# Exploring a minibinder for glycerol-3-phosphate dehydrogenase

The target is a eukaryotic glycerol-3-phosphate dehydrogenase [NAD(+)].

Target sequence: MSSEKVAIIGSGNWGSAVAKIIGRNVAKFNHFDTQVKMWVFEEKINGQKLTDIINTKHENVKYLPNIKLPENIVACPDLIETCRDATMLVFVVPHQFVTSICKQLKGKILPHAKAISLIKGIDVNEHGFRLITDMIQDSLNIRACVLSGANIANEVAEERFCETTIGYRNRTDGELFMQIFHTPSFRVNIVEDVVGVELCGALKNIIAIGGGLVDGLKLGDNTKAAIIRIGLYEMRKFSQMFYKDVKDATFFESCGVADLITTCAGGRNRKVAEAHVTTGKSFDQLEKEMLNGQKLQGTSTAQDMYNILTKKNLCHEFPLMTVIYRICYEGLPPIKIVEDL

Starting binder: MTLREEMLDVLARARAAQADPNITHSDLWHIFYIIAQAIDEAFGDDDDFDEALLPALQILDDDDDDSPERIASLLESLSDAIDSIEAIIDDRLS

In silico complex, binder last:
């Protein structure tokens, strides 16, 4: 008899990529119901309902074209029907709609359900960063894990090797979510720390700006290593100062130090920051020229961090985060990243 | 189609849907969700688009359902959000 049933709340590119993994994985264990409902916002594609296309052709032709989904993934246009009997809820919707979706689900889900957030994004309020997992837990009165990593949806769907981290509060939850996500090509590590995993994903982008500045200034490997180490220290210090139950060990997991090193070696934050130094152009101009309409997360997060620290009179406690903000937004010369530490 | 053309097409369909004289709160919620989904796929987490959507999201999250006053407020917010989103798209992708 199955004791667990998975529902996927969302069906964009990432939601469809993980549906492929989840559909295959639940079939491997007797304690999962093999039916996985995926909430698919109903649209018509060339006159046909998208849910009908997914349920007959097993392909999300809009958001993950040319990838076969497992036949046990059942597209459902009704949010409450998708979630009503689920014990495991996978949130992968636009971050702006988390509150509204939780409001619709409140009182309509199993009281012992557990959630995981795959939602990219972090916001800010008068008290600090607004965590998606806190929004889910507060709205639905259930535990929420987080899954975070440098994971590109199409590469995951094509089974190209990568790692990810699940943060959990309850070990049984972490083990169950690991079972539905872990594959030879999508390697899951679990850690007893939801907040730390969620914050690492956001805060690393600030430090990647610093890494790019060092690269553009050609200050060498010793300097880059120092900025990465100081950055990791400030990430941990901020997380532990502002939040309860953030573990030291989290920052030594793949979501921490490994992801930070990778993010500082490549990626858009590093590349744009390097270009800022080499060309003298503003971050705004470089975003427009280099990012095809997208904005950097590192500069935005640096601003949020600076606003939080300023309100609390704590900028002096976080010199690296502060100097990165001032370089991005106040015209401070890049060399100050090492001179003003 | 270019990314600009795809985004403008999403907004054009949203404007066309506004013309339905029997439009409900649920219909408007779905229109905003489609817009947010398209933004998320194209731009990810982005403060400018969040600000453009915020006034409408605050109305959508209120408890009042299909009252005529709520529907009118949502329709005005949809128009305002579309205009703001178009301006962002024009700035970044033109």
């Amino acid at each position: 008899m199955s004791s667990e049933k998975v529902a996927i709340i969302g069906s964009g590119n990432w939601g469809s990529a993980v549906a492929k993994i989840i559909g295959r994985n639940v079939a491997k264990f007797n304690h999962f119901d093999t039916q996985v409902k995926m909430w698919v916002f109903e649209e018509k594609i060339n006159g046909q309902k998208l849910t009908d296309i997914i349920n007959t052709k097993h392909e999300n032709v809009k958001y993950l074209p040319n990838i076969k989904l497992p036949e046990n993934i059942v597209a459902c246009p009704d949010l409450i029907e998708t979630c009503r009997d689920a014990t495991m809820l996978v949130f992968v919707v636009p971050h702006q709609f988390v509150t509204s979706i939780c409001k619709q689900l409140k009182g309509k889900i199993l009281p012992h359900a557990k959630a995981i957030s795959l939602i990219k994004g972090i916001d800010v309020n008068e008290h600090g960063f607004r965590l998606i997992t806190d929004m889910i837990q507060d709205s639905l009165n259930i535990r929420a894990c987080v899954l975070s990593g440098a994971n590109i949806a199409n590469e995951v769907a094509e089974e190209r090797f990568c790692e990810t981290t699940i943060g959990y509060r309850n070990r049984t939850d972490g083990e169950l979510f690991m079972q539905i996500f872990h594959t030879p090509s999508f390697r899951v590590n679990i850690v007893e720390d939801v907040v730390g995993v969620e914050l690492c994903g956001a805060l690393k982008n600030i430090i990647a700006i610093g890494g790019g500045l060092v690269d553009g200034l050609k200050l060498g490997d010793n300097t880059k290593a120092a900025i990465i180490r100081i950055g990791l220290y400030e990430m941990r210090k901020f997380s532990q100062m502002f939040y309860k139950d953030v573990k030291d060990a989290t920052f030594f997991e793949s979501c921490g130090v490994a992801d930070l090193i990778t993010t500082c070696a490549g990626g858009r934050n590093r590349k744009v920051a390097e270009a800022h130094v080499t060309t003298g152009k503003s971050f705004d101009q470089l975003e427009k020229e280099m990012l095809n309409g997208q904005k950097l997360q590192g500069t935005s997060t640096a601003q949020d961090m600076y606003n939080i620290l300023t309100k609390k009179n704590l900028c002096h406690e976080f010199p690296l985060m502060t100097v990165i903000y001032r370089i991005c937004y106040e015209g401070l010369p890049p060399i100050k990243i090492v001179e003003d530490l | 189609m270019t990314l600009r053309e795809e985004m403008l097409d999403v907004l054009a369909r949203a404007r066309a849907a506004q013309a339905d004289p029997n439009i409900t709160h649920s219909d408007l919620w779905h229109i905003f969700y489609i817009i947010a989904q398209a933004i998320d796929e194209a731009f990810g987490d982005d403060d400018d688009f969040d600000e453009a959507l915020l006034p409408a999201l605050q109305i959508l999250d209120d408890d009042d359902d299909d009252s005529p006053e709520r529907i009118a407020s949502l329709l005005e917010s949809l128009s305002d959000a579309i205009d703001s989103i178009e301006a962002i798209i024009d700035d970044r992708l033109s």

Every structure and outcome here is computed, and none comes from a binding measurement.

## Mutant 1

Changing the binder's Glu41 to Leu, in helix 2, lowers predicted affinity. Glutamate rests against the target's Gly12, Asn13 and Tyr63 and hydrogen-bonds to the Asn13 backbone. Leucine still reaches Asn13 and Tyr63 but has no polar tip to make that bond, a likely reason for the loss. The starting design remains the template for further substitutions.

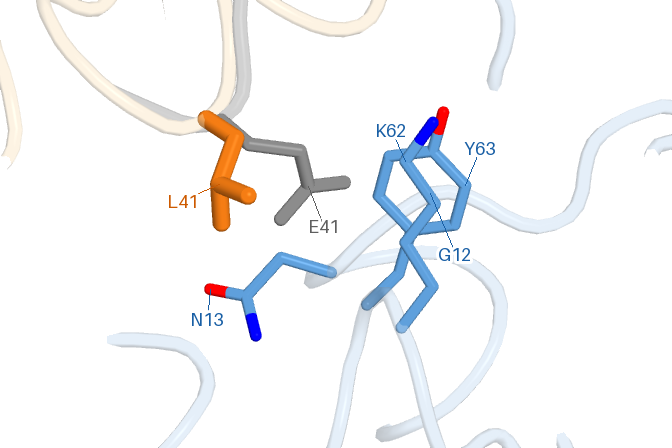
Glu41 to Leu beside the target's Gly12, Asn13, Lys62 and Tyr63, with the old side chain gray, the new one orange and target residues blue. Only one of the repeated predictions is pictured each time, with dashes for its possible hydrogen bonds; the text counts only contacts that most of the models share.

## Mutant 2

Asp61 to Asn, in helix 3, leaves predicted binding about level. The binder's backbone keeps its hydrogen bond to the target's Lys103, while asparagine adds contact with Thr99 and a bond to the Ser100 backbone. These additions bring no clear benefit, and Asp61 stays.

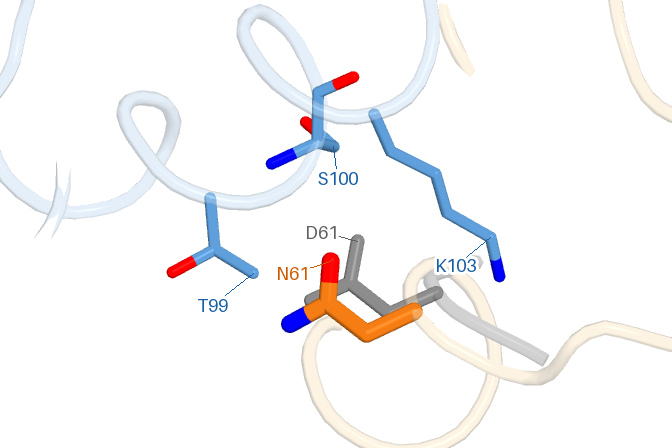
Asp61 to Asn with the target's Thr99, Ser100 and Lys103.

## Mutant 3

With the loop substitution Asp63 to Glu, computed binding hardly moves. Aspartate forms a salt bridge with the target's Lys103, whereas the longer glutamate finds no lasting partner. That bridge appears dispensable, though the template keeps it.

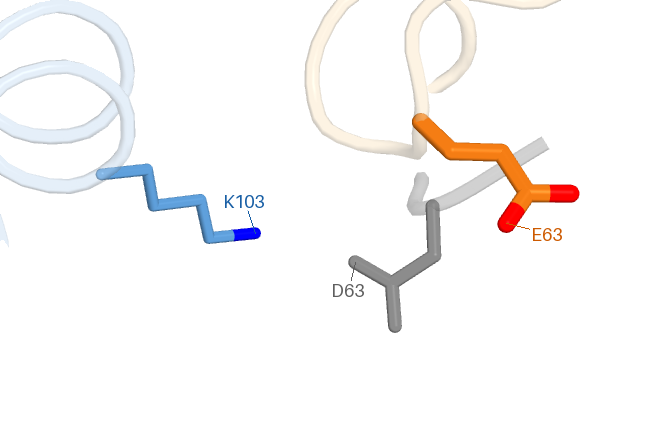
Asp63 to Glu near the target's Lys103.

## Mutant 4

Combining Tyr33 to Arg, Glu41 to His and Asp45 to Ile gives a large predicted loss. The mutant cannot be placed reliably on the target, so its contacts are unknown. In the template, Tyr33 of helix 2 lies against the target's Trp39, Phe41, Pro94 and Phe97. That nonpolar patch is probably a poor home for a charged arginine, but the other substitutions also remove side chains that hydrogen-bond to the target.

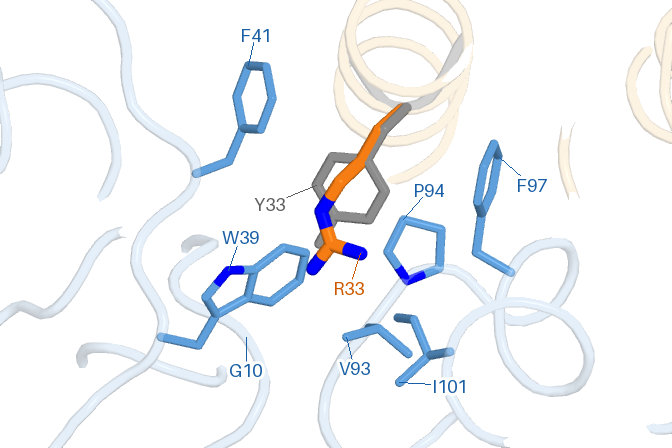
Tyr33 to Arg, laid onto the template's pose, among target residues including Trp39, Phe41, Pro94 and Phe97.

## Mutant 5

Asp45 to Val, in the loop after helix 2, outperforms the template in silico. Valine gives up aspartate's hydrogen bonds to the target's His95 and Ile122 backbone but stays against His95 and Gly121. Nearby, the binder's Asp48 gains a salt bridge to the target's Lys295, while Asp47 loses a hydrogen bond. Shielding a charge from water is costly, so a small nonpolar group may fit better here. This mutant becomes the template.

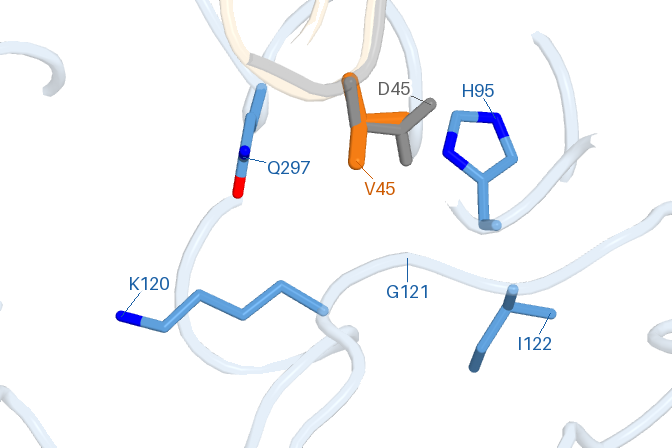
Asp45 to Val with the target's His95, Lys120, Gly121, Ile122 and Gln297.

## Mutant 6

Predicted affinity is essentially unchanged by Ser26 to Gln. Neither side chain holds a contact with the target, suggesting that this part of helix 2 lies outside the interface. Ser26 is retained.

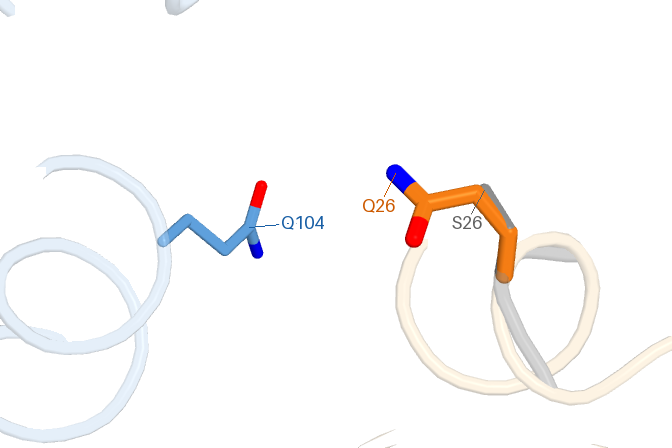
Ser26 to Gln and the target's Gln104.

## Mutant 7

Asp48 to Tyr, in helix 3, makes predicted binding much weaker. Tyrosine lies along the target's Gln294 and Lys295 but cannot replace aspartate's salt bridge to that lysine. The binder shifts, forming salt bridges elsewhere while its Ile34 leaves the target's Phe41 and its Glu41 leaves Tyr63. The Asp48 charge pair may help hold the template's orientation.

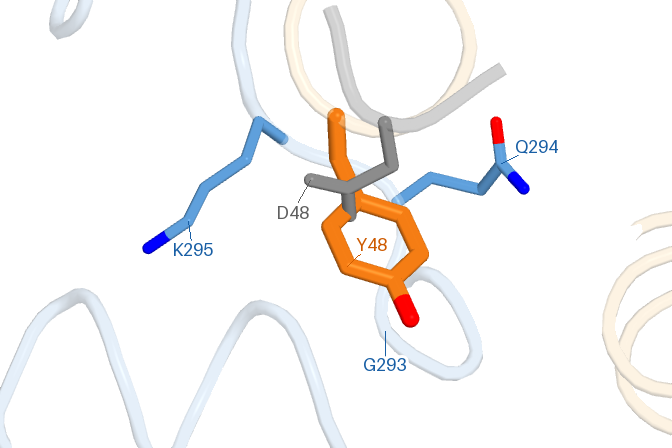
Asp48 to Tyr beside the target's Gly293, Gln294 and Lys295.

## Mutant 8

Computed binding goes down sharply with Ile34 to Val, Asp48 to Asn and Leu60 to Lys. The shorter valine loses the target's Phe41, and neutral asparagine only brushes Lys295. In helix 3, Leu60 had covered the target's Phe97, but lysine instead brings a positive charge near Lys103. Any of these could contribute.

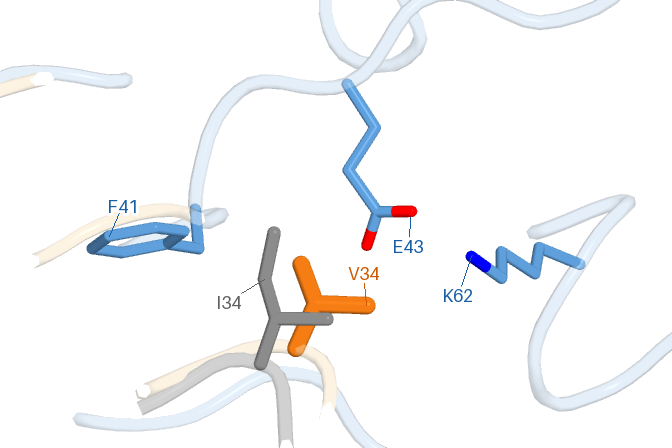
Ile34 to Val with the target's Phe41, Glu43 and Lys62.

## Mutant 9

A mutant carrying Tyr33 to Ile, Ile34 to Val and Asp48 to Tyr underperforms badly in silico. Ile33 keeps the target's aromatic residues but misses Pro94, Val34 only grazes Phe41, and Tyr48 has no stable partner. Since Tyr48 alone causes a large predicted loss, this result says little about the other substitutions.

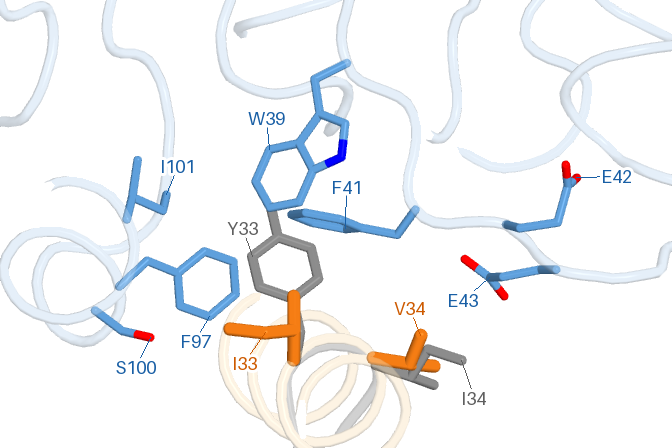
Tyr33 to Ile and Ile34 to Val near target residues including Trp39, Phe41 and Phe97.

## Mutant 10

Asp40 to Val, Asp46 to Tyr and Leu57 to Asp together make predicted affinity far lower. Val40 preserves contact with the target's Pro94, and loop position 46 is peripheral before and after. In helix 3, however, Asp57 abandons leucine's contacts with the target's Gln96 and Phe97, and the Asp48 salt bridge also disappears. Swapping grease for charge beside Phe97 is a plausible cause, though it is not tested alone.

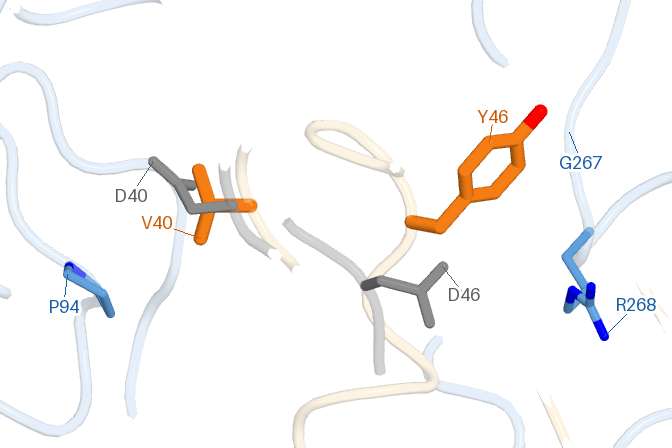
Asp46 to Tyr and Asp40 to Val, with the old binder laid onto the new pose, near the target's Pro94, Gly267 and Arg268.

## Mutant 11

Trp29 to Asn, in helix 2, produces a steep predicted loss. Tryptophan's broad ring system spans the target's Trp39, Phe97, Ser100, Ile101 and Gln104, and it hydrogen-bonds to Ser100. Small, polar asparagine merely skims this surface. As a lone substitution, it is good evidence that Trp29 anchors the modelled interface.

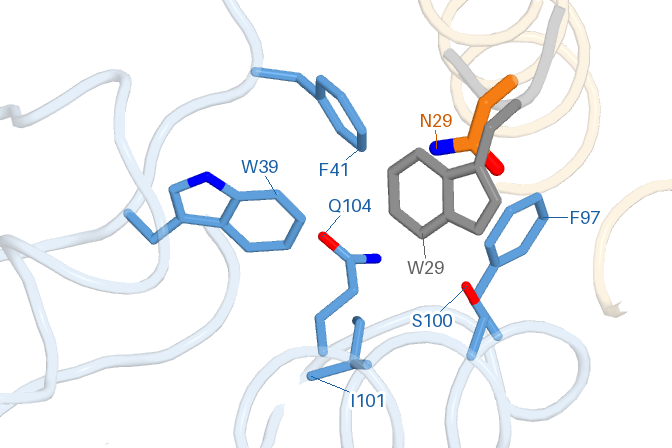
Trp29 to Asn with the target's Trp39, Phe41, Phe97, Ser100, Ile101 and Gln104.

## Mutant 12

Predicted binding is weaker with Leu3 to Ala, Leu57 to Gly and Asp61 to Asn. None of the new residues keeps hold of the target. Leu3, in helix 1, was marginal already, and Asn61 made little difference in mutant 2. Suspicion falls on Gly57, which has no side chain to cover the target's Gln96 and Phe97 and may also loosen helix 3.

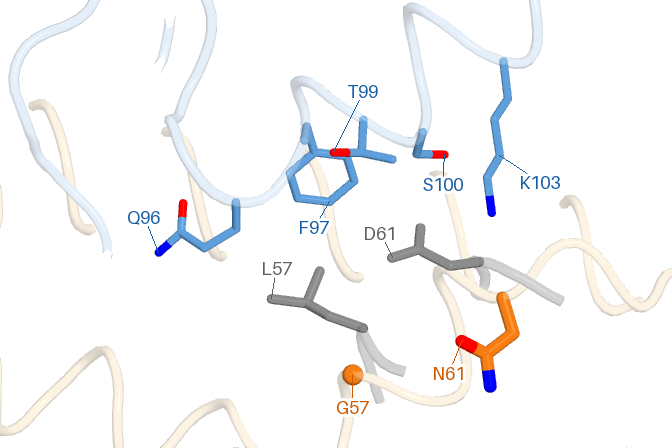
Asp61 to Asn and Leu57 to Gly facing the target's Gln96, Phe97, Thr99, Ser100 and Lys103.

## Mutant 13

His30 to Asn, Asp40 to Gln and Val45 to Asp send computed binding down. In helix 2, Asn30 keeps histidine's contact with the target's Phe41, while Gln40 draws back from Pro94. The restored Asp45 hydrogen-bonds to the target's His95 and Gly121 backbone. The outcome fits the earlier preference for valine, although the other substitutions may share responsibility.

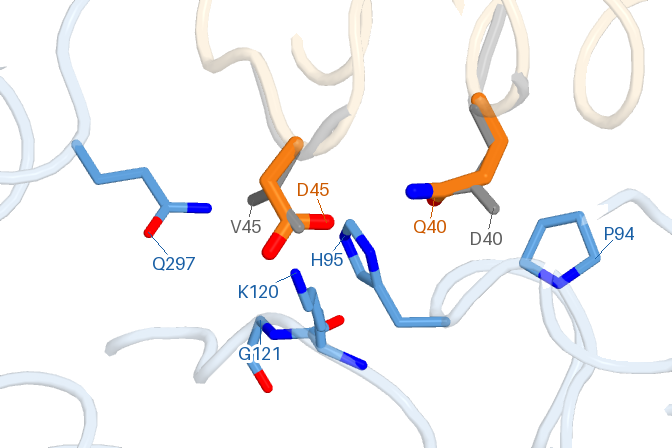
Val45 to Asp and Asp40 to Gln with the target's Pro94, His95, Lys120, Gly121 and Gln297.

## Mutant 14

With Tyr33 to Gln, Ala36 to Ile and Glu41 to Asp, all in helix 2, predicted affinity is drastically lower. No dependable binding arrangement emerges, so explanations are tentative. Glutamine removes an aromatic ring, isoleucine may crowd the target's Pro94 and Phe97 where alanine fits, and aspartate may be too short to reach the Asn13 backbone.

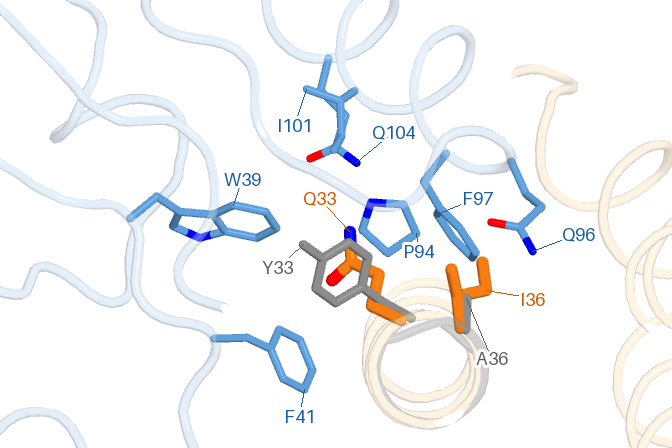
Tyr33 to Gln and Ala36 to Ile, laid onto the template's pose, near target residues including Trp39, Phe41, Pro94 and Phe97.

## Mutant 15

Gln37 to Phe, also in helix 2, performs on par with the template in silico. The ring keeps glutamine's contacts with the target's Tyr63 and Pro94 and extends to Ser11 and Gly12. The binder's Ala36 loses Pro94, perhaps offsetting the extra coverage. Gln37 stays.

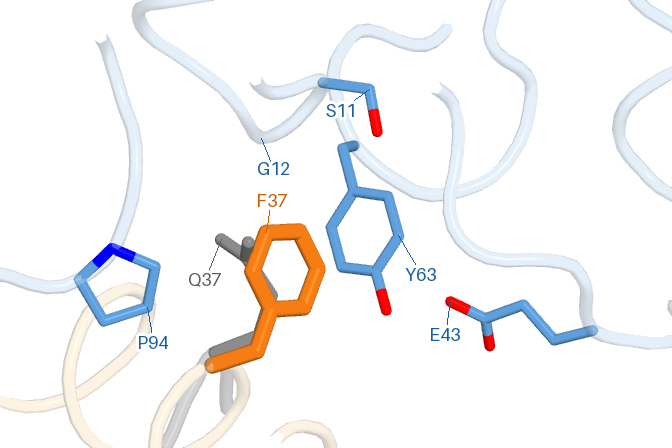
Gln37 to Phe with the target's Ser11, Gly12, Glu43, Tyr63 and Pro94.

## Mutant 16

His30 to Asn, Asp61 to Asn and Asp64 to Pro deliver a predicted gain. Asn30 still meets the target's Phe41, Asn61 trades a backbone bond to Lys103 for contact with Thr99, and the binder's Ile34 now reaches the target's Glu43. Position 64 stays off the target, though proline might stiffen its loop. The contacts offer no clear explanation, and no single substitution can take the credit. All are carried forward.

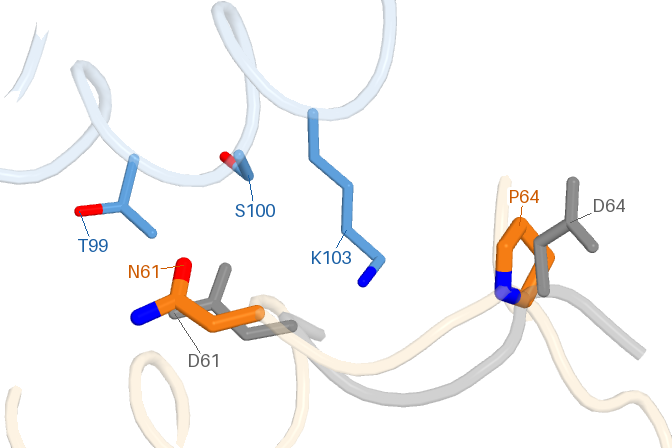
Asp61 to Asn and Asp64 to Pro near the target's Thr99, Ser100 and Lys103.

## What this target wants from a binder

Mutant 16 is the best design overall, with much stronger predicted binding than the start and a confidently modelled interface. It carries Asn30, Val45, Asn61 and Pro64.

Final binder: MTLREEMLDVLARARAAQADPNITHSDLWNIFYIIAQAIDEAFGVDDDFDEALLPALQILNDDPDDSPERIASLLESLSDAIDSIEAIIDDRLS

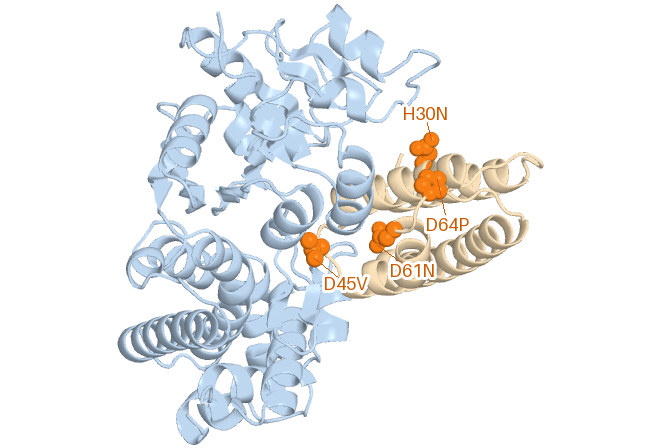
The final complex, with the target pale blue, the binder pale orange and side chains that differ from the start as orange spheres.

The predictions favor nonpolar coverage of the target's Trp39, Phe41, Pro94 and Phe97. The binder's Trp29 has the clearest support as a large aromatic anchor. Aromatic Tyr33, small Ala36 and aliphatic Ile34, Leu57 and Leu60 complete that face, although they were changed only in combinations.

Around this patch, the predictions favor a glutamate at binder position 41 to reach the target's Asn13 backbone, and a small nonpolar valine at 45 against His95 and Gly121. Aspartate is preferred at 48, even though its salt bridge to Lys295 is absent from the final model. Binder positions 26, 37, 61 and 63 tolerate the alternatives tried.

The models argue against shrinking Trp29, stripping the polar tip from Glu41, putting tyrosine at 48 and, less directly, adding charge to the nonpolar face. Extra contacts or hydrogen bonds alone are no guarantee of higher predicted affinity.